# Tuning a nanobody against a TfoX C-terminal domain-containing protein

The target is a TfoX C-terminal domain-containing protein from Bacilli: MKISQMKNLGEVNEAKLNQVGIMNSESLIRLGTEQAFLKVRDLVDDGACMNFLLALEGAIQDVPKKEITSERKTALQAFYRQVCSEK

The starting nanobody, numbered sequentially along its chain: QVQLQESGGGLVQAGGSLTLSCAVSGLTSSNYVIGWFRQAPGKEREFVAAIYLGGGSTYYTDSVKGRFTISRDNAKNTVFLQMNSLKPEDTAVYYCAALSLLKSNLLVDRGSYDYWGQGTQVTVSS

This is the structural model for those sequences.
């Protein structure tokens, strides 16, 4: 299905993902959260934030962002700090 | 500890249907993907389908899209693979496996799955 039909992701997020070749839900789910975030941040939007990272995760799992477990959020926060501290 | 047990394999004619079950125990959270893989004689174990236990997102390899459906029973911790329109090339040992989301979400990579069942044989006769 279209990216903008997934939970947590709208047309703005879809446009960014499309610019890096991620055109549908299947491609996003196959690629995974961290790699999709890096592609968008590195190639389209160097201001991509933790909220976008969580939106990707919730969309891929098909849960609202608030329902992502605390353990998974902690892993994503550590990933985010590592990649964003590199400027 | 996570344990997986497949059942439901058997012999079926081409065009037929079968439902495989994977009983999953030992999960402490919904931070897992459950996947089905298959291995035909002389071939490597290949990805078939996966489901996120949390939200129920699914992903299928191209050769089974539209024919196979992966699902779960939340109350019983069982994952199902409904296989329709079976072809002789679907003949294989089918394995279920668990991937911890604390490590990755690389669904198609068999090396990312930490826990495996012992497999169930599916044979599709022409």
């Amino acid at each position: 299905m279209k990216i903008s039909q997934m939970k947590n992701l709208g047309e703005v997020n879809e446009a960014k993902l499309n610019q890096v070749g991620i055109m549908n839900s299947e491609s996003l789910i196959r690629l995974g959260t961290e790699q999709a975030f890096l592609k968008v941040r590195d190639l389209v939007d160097d201001g991509a934030c933790m909220n976008f990272l969580l939106a990707l995760e919730g969309a891929i799992q098909d849960v609202p962002k608030k329902e992502i477990t605390s353990e998974r959020k902690t892993a994503l926060q550590a990933f985010y700090r590592q990649v964003c501290s590199e400027k | 500890q996570v344990q997986l047990q497949e059942s439901g394999g058997g012999l079926v004619q081409a065009g037929g249907s079968l439902t495989l079950s994977c009983a999953v125990s030992g999960l402490t959270s919904s931070n897992y993907v459950i996947g089905w893989f298959r291995q035909a004689p002389g071939k490597e174990r290949e990805f078939v389908a996966a489901i996120y236990l949390g939200g129920g997102s699914t992903y299928y390899t191209d050769s089974v899209k539209g024919r196979f459906t992966i699902s779960r029973d939340n109350a019983k911790n069982t994952v199902f693979l409904q296989m329709n329109s079976l072809k002789p090339e679907d003949t294989a040992v089918y394995y279920c496996a668990a991937l911890s989301l604390l490590k990755s979400n690389l669904l198609v990579d068999r090396g990312s799955y930490d826990y495996w069942g012992q497999g169930t044989q599916v044979t599709v006769s022409s």

Structures and outcomes alike are computed predictions, not laboratory measurements.

## Design 1: N31S and G56A

Would a nanobody with N31S and G56A be preferred over the starting sequence, our first reference? No, they are predicted to bind about equally, so the reference stays.

In CDR1, serine keeps N31's hydrogen bond to target T69 but loses the packing. In CDR2, G56 only grazes target Q61, whereas A56 forms a backbone hydrogen bond with it. These small changes may offset each other.

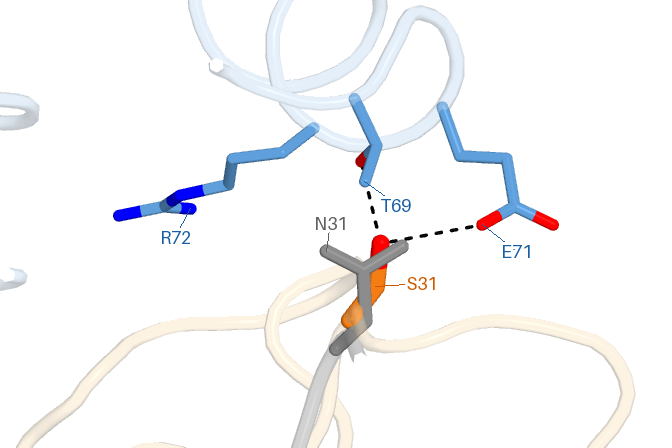
N31S beside target T69, E71 and R72, with the old side chain gray, the new one orange and target residues blue. Each close-up shows one of several predicted models, with close polar atoms joined by dashes; the text goes by what most predictions agree on, which may be fewer bonds.

## Design 2: Y52A and Y59F

If the reference acquires Y52A and Y59F, which way does binding move? Sharply downward, the prediction says.

In CDR2, Y52 rests against target I60 and Q61, while Y59 lies against target E26 and R30 and hydrogen-bonds to the latter. The variant has no reliable placement. Losing a whole ring at 52 plausibly costs more than losing a hydroxyl at 59, but the pair cannot establish that.

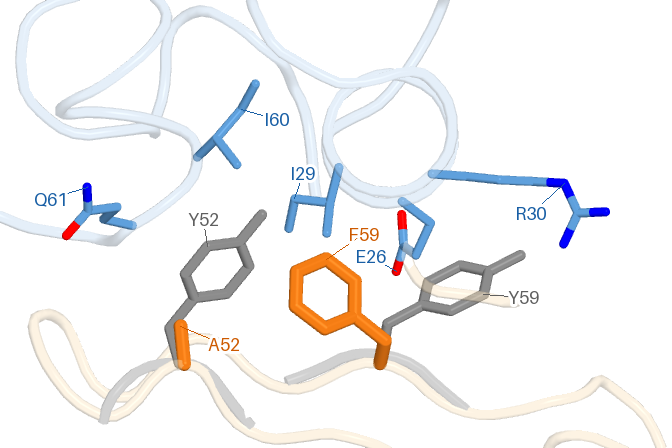
Y52A and Y59F laid onto the reference pose, near target E26, R30, I60 and Q61.

## Design 3: G55I and L101T

Do G55I and L101T leave binding intact? No, they are predicted to impair it severely.

G55 in CDR2 skims target Q61, D62 and V63, and the backbone of L101 in CDR3 hydrogen-bonds to target R72. Both replacements branch close to the backbone and might distort their loops, though the variant's pose is too uncertain to tell.

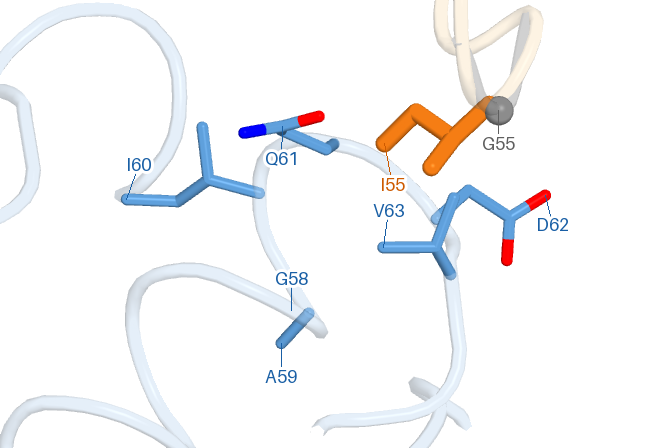
G55I laid onto the reference pose, beside the target stretch from G58 to V63.

## Design 4: Y52F and S57L

Would the Y52F and S57L variant engage the target better? No, the reference is expected to bind far better.

Binder Y52 and S57 both lean on target Q61, and S57 hydrogen-bonds to the backbone of target I60. Phenylalanine preserves the ring, but leucine replaces serine's hydroxyl with bulk that may not fit. No dependable pose emerges to confirm this.

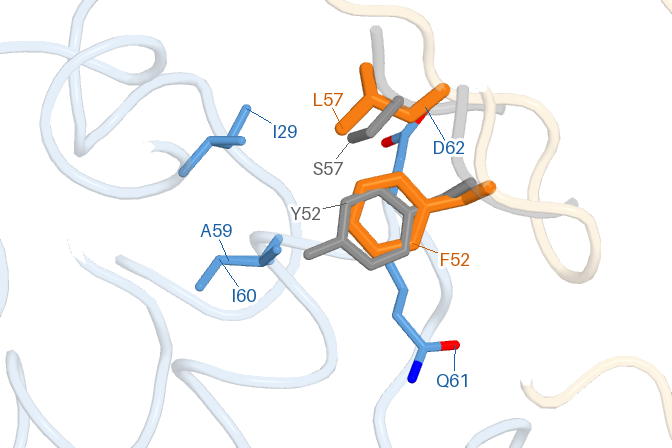
Y52F and S57L near target I29, I60, Q61 and D62.

## Design 5: Y52N and Y59Q

Suppose the reference takes on Y52N and Y59Q: where does binding go? Most likely far down, and the variant cannot be placed with confidence.

Polar amides replace the rings that cover target I60 and Q61, and E26 and R30. They can form hydrogen bonds, but probably cannot supply the same broad packing surface.

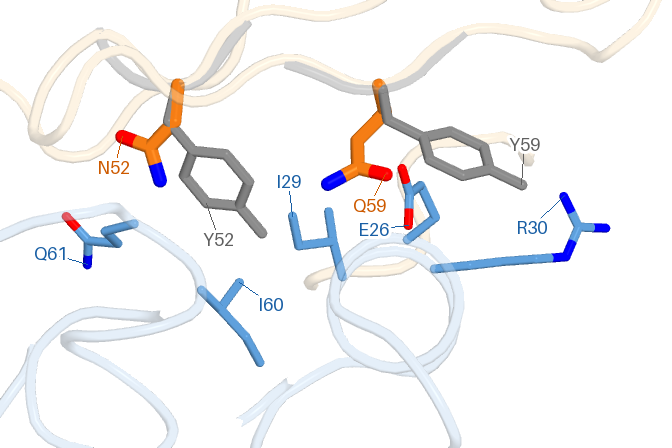
Y52N and Y59Q laid onto the reference pose, near target E26, R30, I60 and Q61.

## Design 6: G55P and N105Q

Does binding come through G55P and N105Q unharmed? No, it is predicted to weaken.

Proline restricts the CDR2 backbone beside target Q61. In CDR3, glutamine lengthens N105, which touches target G32 and hydrogen-bonds to T33. Either could disturb the fit, but the new contacts are uncertain.

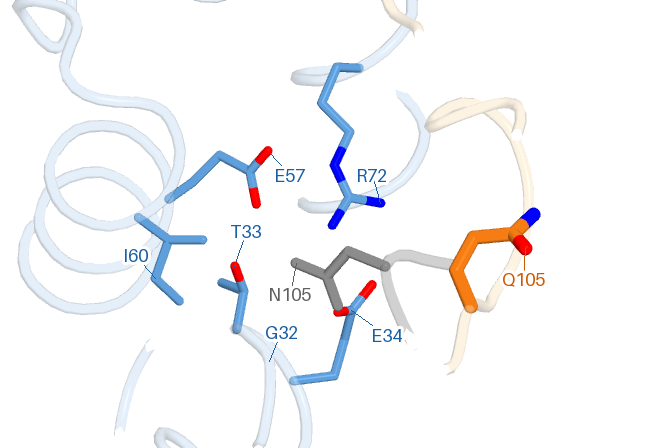
N105Q laid onto the reference pose, near target G32, T33 and E34.

## Design 7: Y52F and N105S

Would Y52F with N105S be preferred over the reference? Yes, it is predicted to bind better, and it becomes the new reference.

Binder F52 still lies against target I60 and Q61, so the hydroxyl appears dispensable, which casts suspicion on S57L in design 4. Binder S105 trades contacts with target G32 and T33 for a hydrogen bond to E34, and binder L107 now reaches target I29.

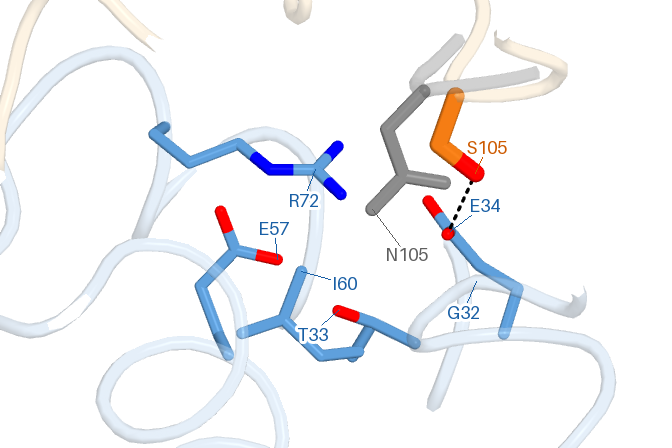
N105S beside target G32, T33 and E34.

## Design 8: G54L and S100D

If G54L and S100D are added, in which direction does binding move? Strongly upward in the prediction, and both mutations are carried forward.

In CDR2, G54 hardly reaches target Q61 and V63, whereas leucine settles against both and against T69. Binder S57 loses a hydrogen bond to the target's Q61 backbone. Position 100 in CDR3 makes no lasting contact before or after, so added leucine packing is the likelier explanation, although it is not tested alone.

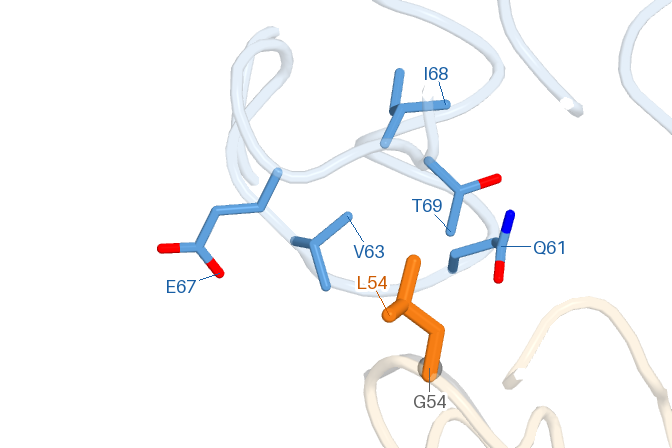
G54L beside target Q61, V63 and T69.

## Design 9: Y59F and L107N

Do Y59F and L107N preserve binding? Yes, they are predicted to improve it, and this design becomes the reference.

Binder F59 keeps the tyrosine's packing against target E26, I29 and R30, while binder N107 gives up its hold on I29. Elsewhere in CDR3, L101 gains packing against target R72, and S105 and the L106 backbone gain contacts with target E34. These may outweigh the contacts lost by binder S57 and L102.

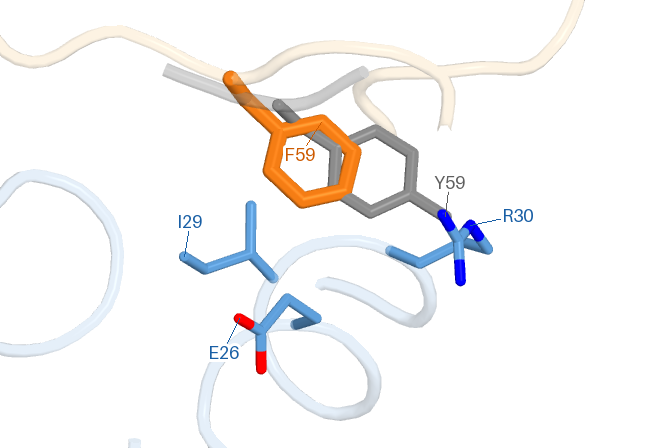
Y59F against target E26, I29 and R30.

## Design 10: F52H and F59D

Would a variant with F52H and F59D be the better binder? No, the prediction favors the reference by a wide margin.

Both phenylalanines touch target I29, and with their replacement the pose shifts. Binder H52 hydrogen-bonds to the target's I60 backbone and meets D62, while binder D59 leaves target E26, I29 and R30 to bond with M1 and S25. These polar links seem a poor exchange for nonpolar packing.

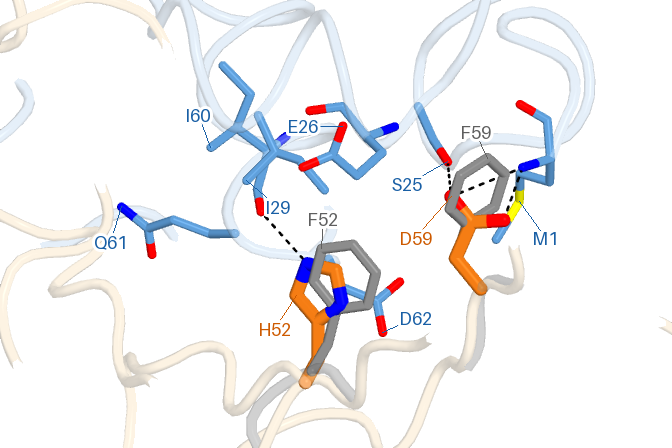
F52H and F59D near target M1, S25, I60 and D62, with the old binder laid onto the new pose.

## Design 11: F52L and L106H

Where would binding head with F52L and L106H? Steeply downward, according to the prediction.

Binder L52 retains target I60 and Q61 but misses I29. In CDR3, H106 loses the leucine's packing against target I60 and Q61 and its backbone hydrogen bond to E34. Binder R110 also approaches target R30, which may add repulsion to the thinner packing.

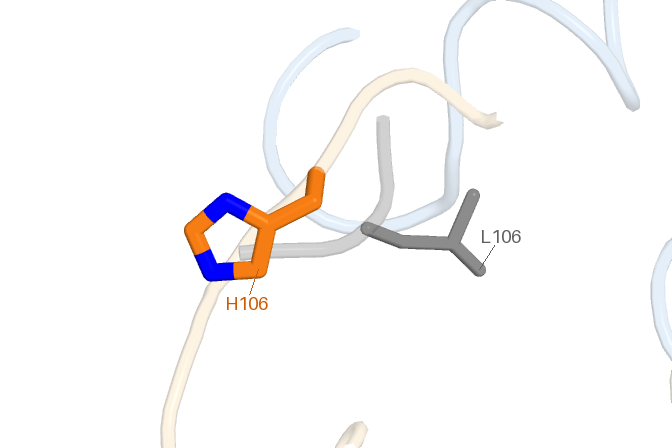
L106H, with the old binder laid onto the new pose and no target residue near enough to draw.

## Design 12: L106V and N107D

Does binding hold up under L106V and N107D? Yes, it is expected to strengthen, and both mutations join the reference.

The smaller V106 keeps the backbone bond to target E34 and nestles against G32 and T33 instead of I60 and Q61. Binder N107 only brushes target R30 and L31, and D107 has no consistent contact. The loops may seat better overall: binder G55 and S57 gain hydrogen bonds to the target backbone, and binder L102 regains target R72.

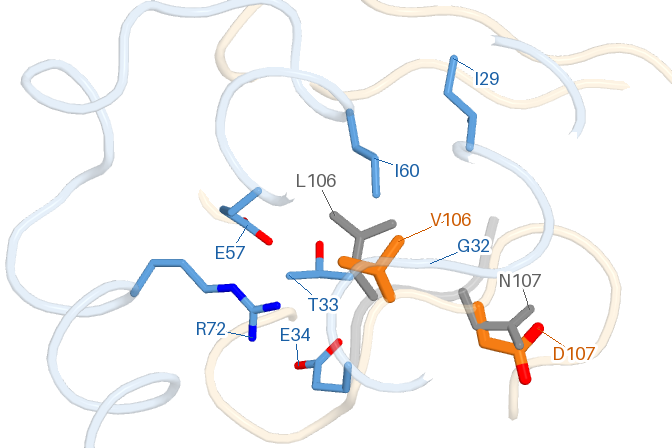
L106V and N107D with target I29, G32, T33, E34 and I60.

## Design 13: L54Y and D109N

Would L54Y with D109N be favored for engaging the target? No, the reference has far better predicted binding.

Tyrosine may be too large where L54 meets target Q61 and V63. In CDR3, asparagine removes the charge behind D109's salt bridge to target R30. Without a trustworthy pose, either remains a suspect.

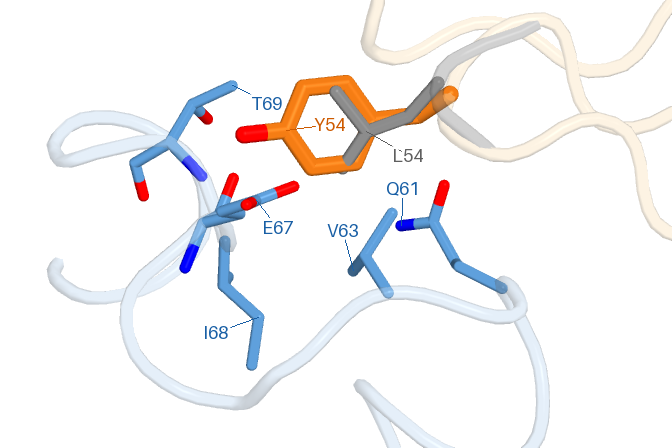
L54Y laid onto the reference pose, near target Q61, V63 and T69.

## Design 14: S104I and V106S

If the reference picks up S104I and V106S, how does binding respond? It is predicted to fall a long way.

Binder position 104 only skirts target E34 with either side chain. Binder S106 loses valine's packing against target G32 and T33, along with the backbone bond to E34. That loss is the more visible explanation, despite renewed contact between binder L54 and target T69.

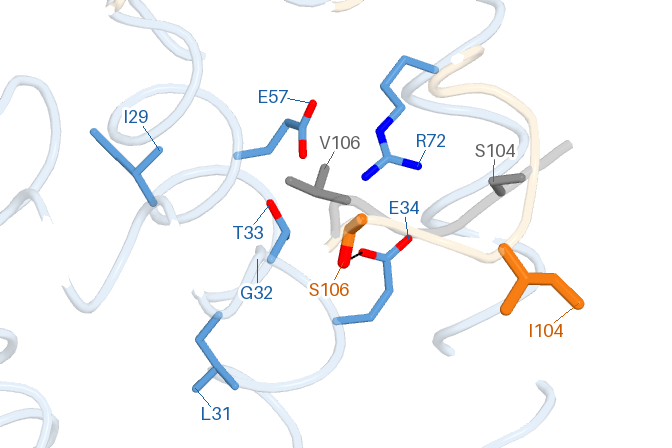
S104I and V106S near target G32, T33, E34 and R72.

## Design 15: G55L and S57V

Do G55L and S57V leave binding intact? No, modelled binding suffers badly, and the pose becomes uncertain.

Binder G55 and S57 hydrogen-bond to the target backbone at Q61 and I60, respectively. Every design that alters either position fares worse, suggesting that this close approach needs small residues, although neither is mutated alone.

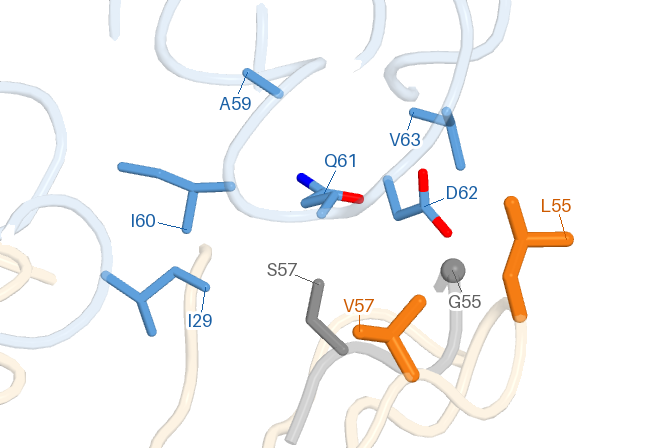
G55L and S57V beside target I60, Q61, D62 and V63.

## Design 16: F59L and S105K

Would the F59L and S105K variant be preferred? No, the reference is predicted to bind better.

Binder L59 still covers target E26, I29 and R30. Lysine might seem a natural partner for target E34, yet K105 loses the contact that serine makes there. Neighboring V106 loses its hold on target G32 and E34, suggesting that the long side chain unsettles CDR3.

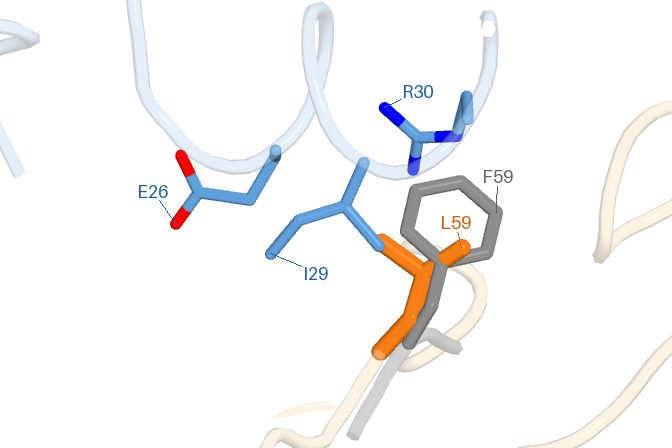
F59L against target E26, I29 and R30.

## Design 17: N31G and G56S

With N31G and G56S, which way would binding shift? Far downward, by the prediction.

Glycine removes N31's hydrogen bond and packing with target T69, while binder position 56 still only grazes target Q61. Binder L102 also loses target R72. Since serine keeps the T69 bond in design 1 without evident penalty, that bond may be an important anchor.

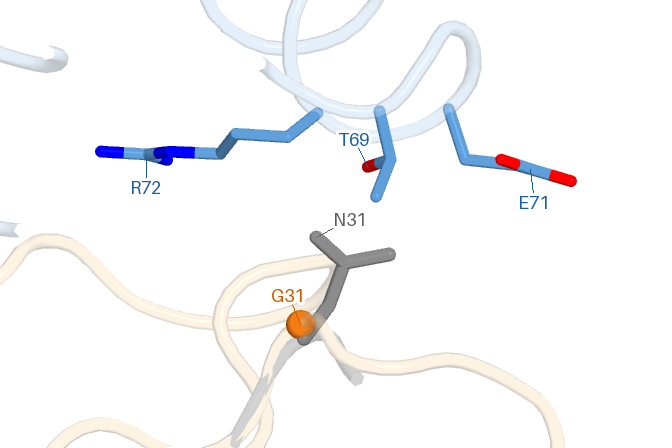
N31G near target T69, E71 and R72.

## What this target wants from a binder

Design 12 is the best overall, with far better predicted binding than the start and a confidently modelled interface. It carries Y52F, G54L, Y59F, S100D, N105S, L106V and L107D.

Its sequence is: QVQLQESGGGLVQAGGSLTLSCAVSGLTSSNYVIGWFRQAPGKEREFVAAIFLLGGSTFYTDSVKGRFTISRDNAKNTVFLQMNSLKPEDTAVYYCAALDLLKSSVDVDRGSYDYWGQGTQVTVSS

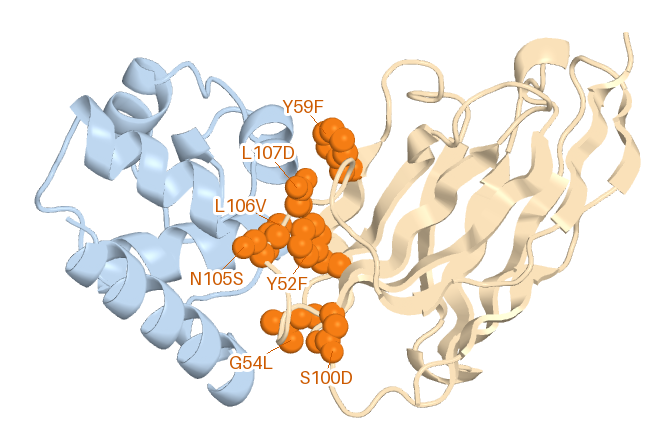
The final complex, with the target pale blue, the binder pale orange and side chains that differ from the start as orange spheres.

The predictions favor nonpolar packing from CDR2: phenylalanine at 52 against target I29, I60 and Q61, leucine at 54 against target Q61 and V63, and an aromatic ring at 59 across target E26, I29 and R30. Between them, small G55 and S57 hydrogen-bond to the target backbone.

In CDR3, they favor a small polar residue at 105 and a compact hydrophobic one at 106, along target G32 to E34. The best design also keeps L101 and L102 against target R72, and a CDR1 hydrogen bond from position 31 to target T69. Binder D109 and framework K65 form salt bridges with target R30 and E26, respectively.

Because the mutations come in pairs, these individual preferences remain inferences. Taken together, the predictions argue against small or strongly polar replacements for the rings at 52 and 59, added bulk at 55, 57 or 105, polar residues at 106, and removing the hydrogen bond at 31 or the charge at 109.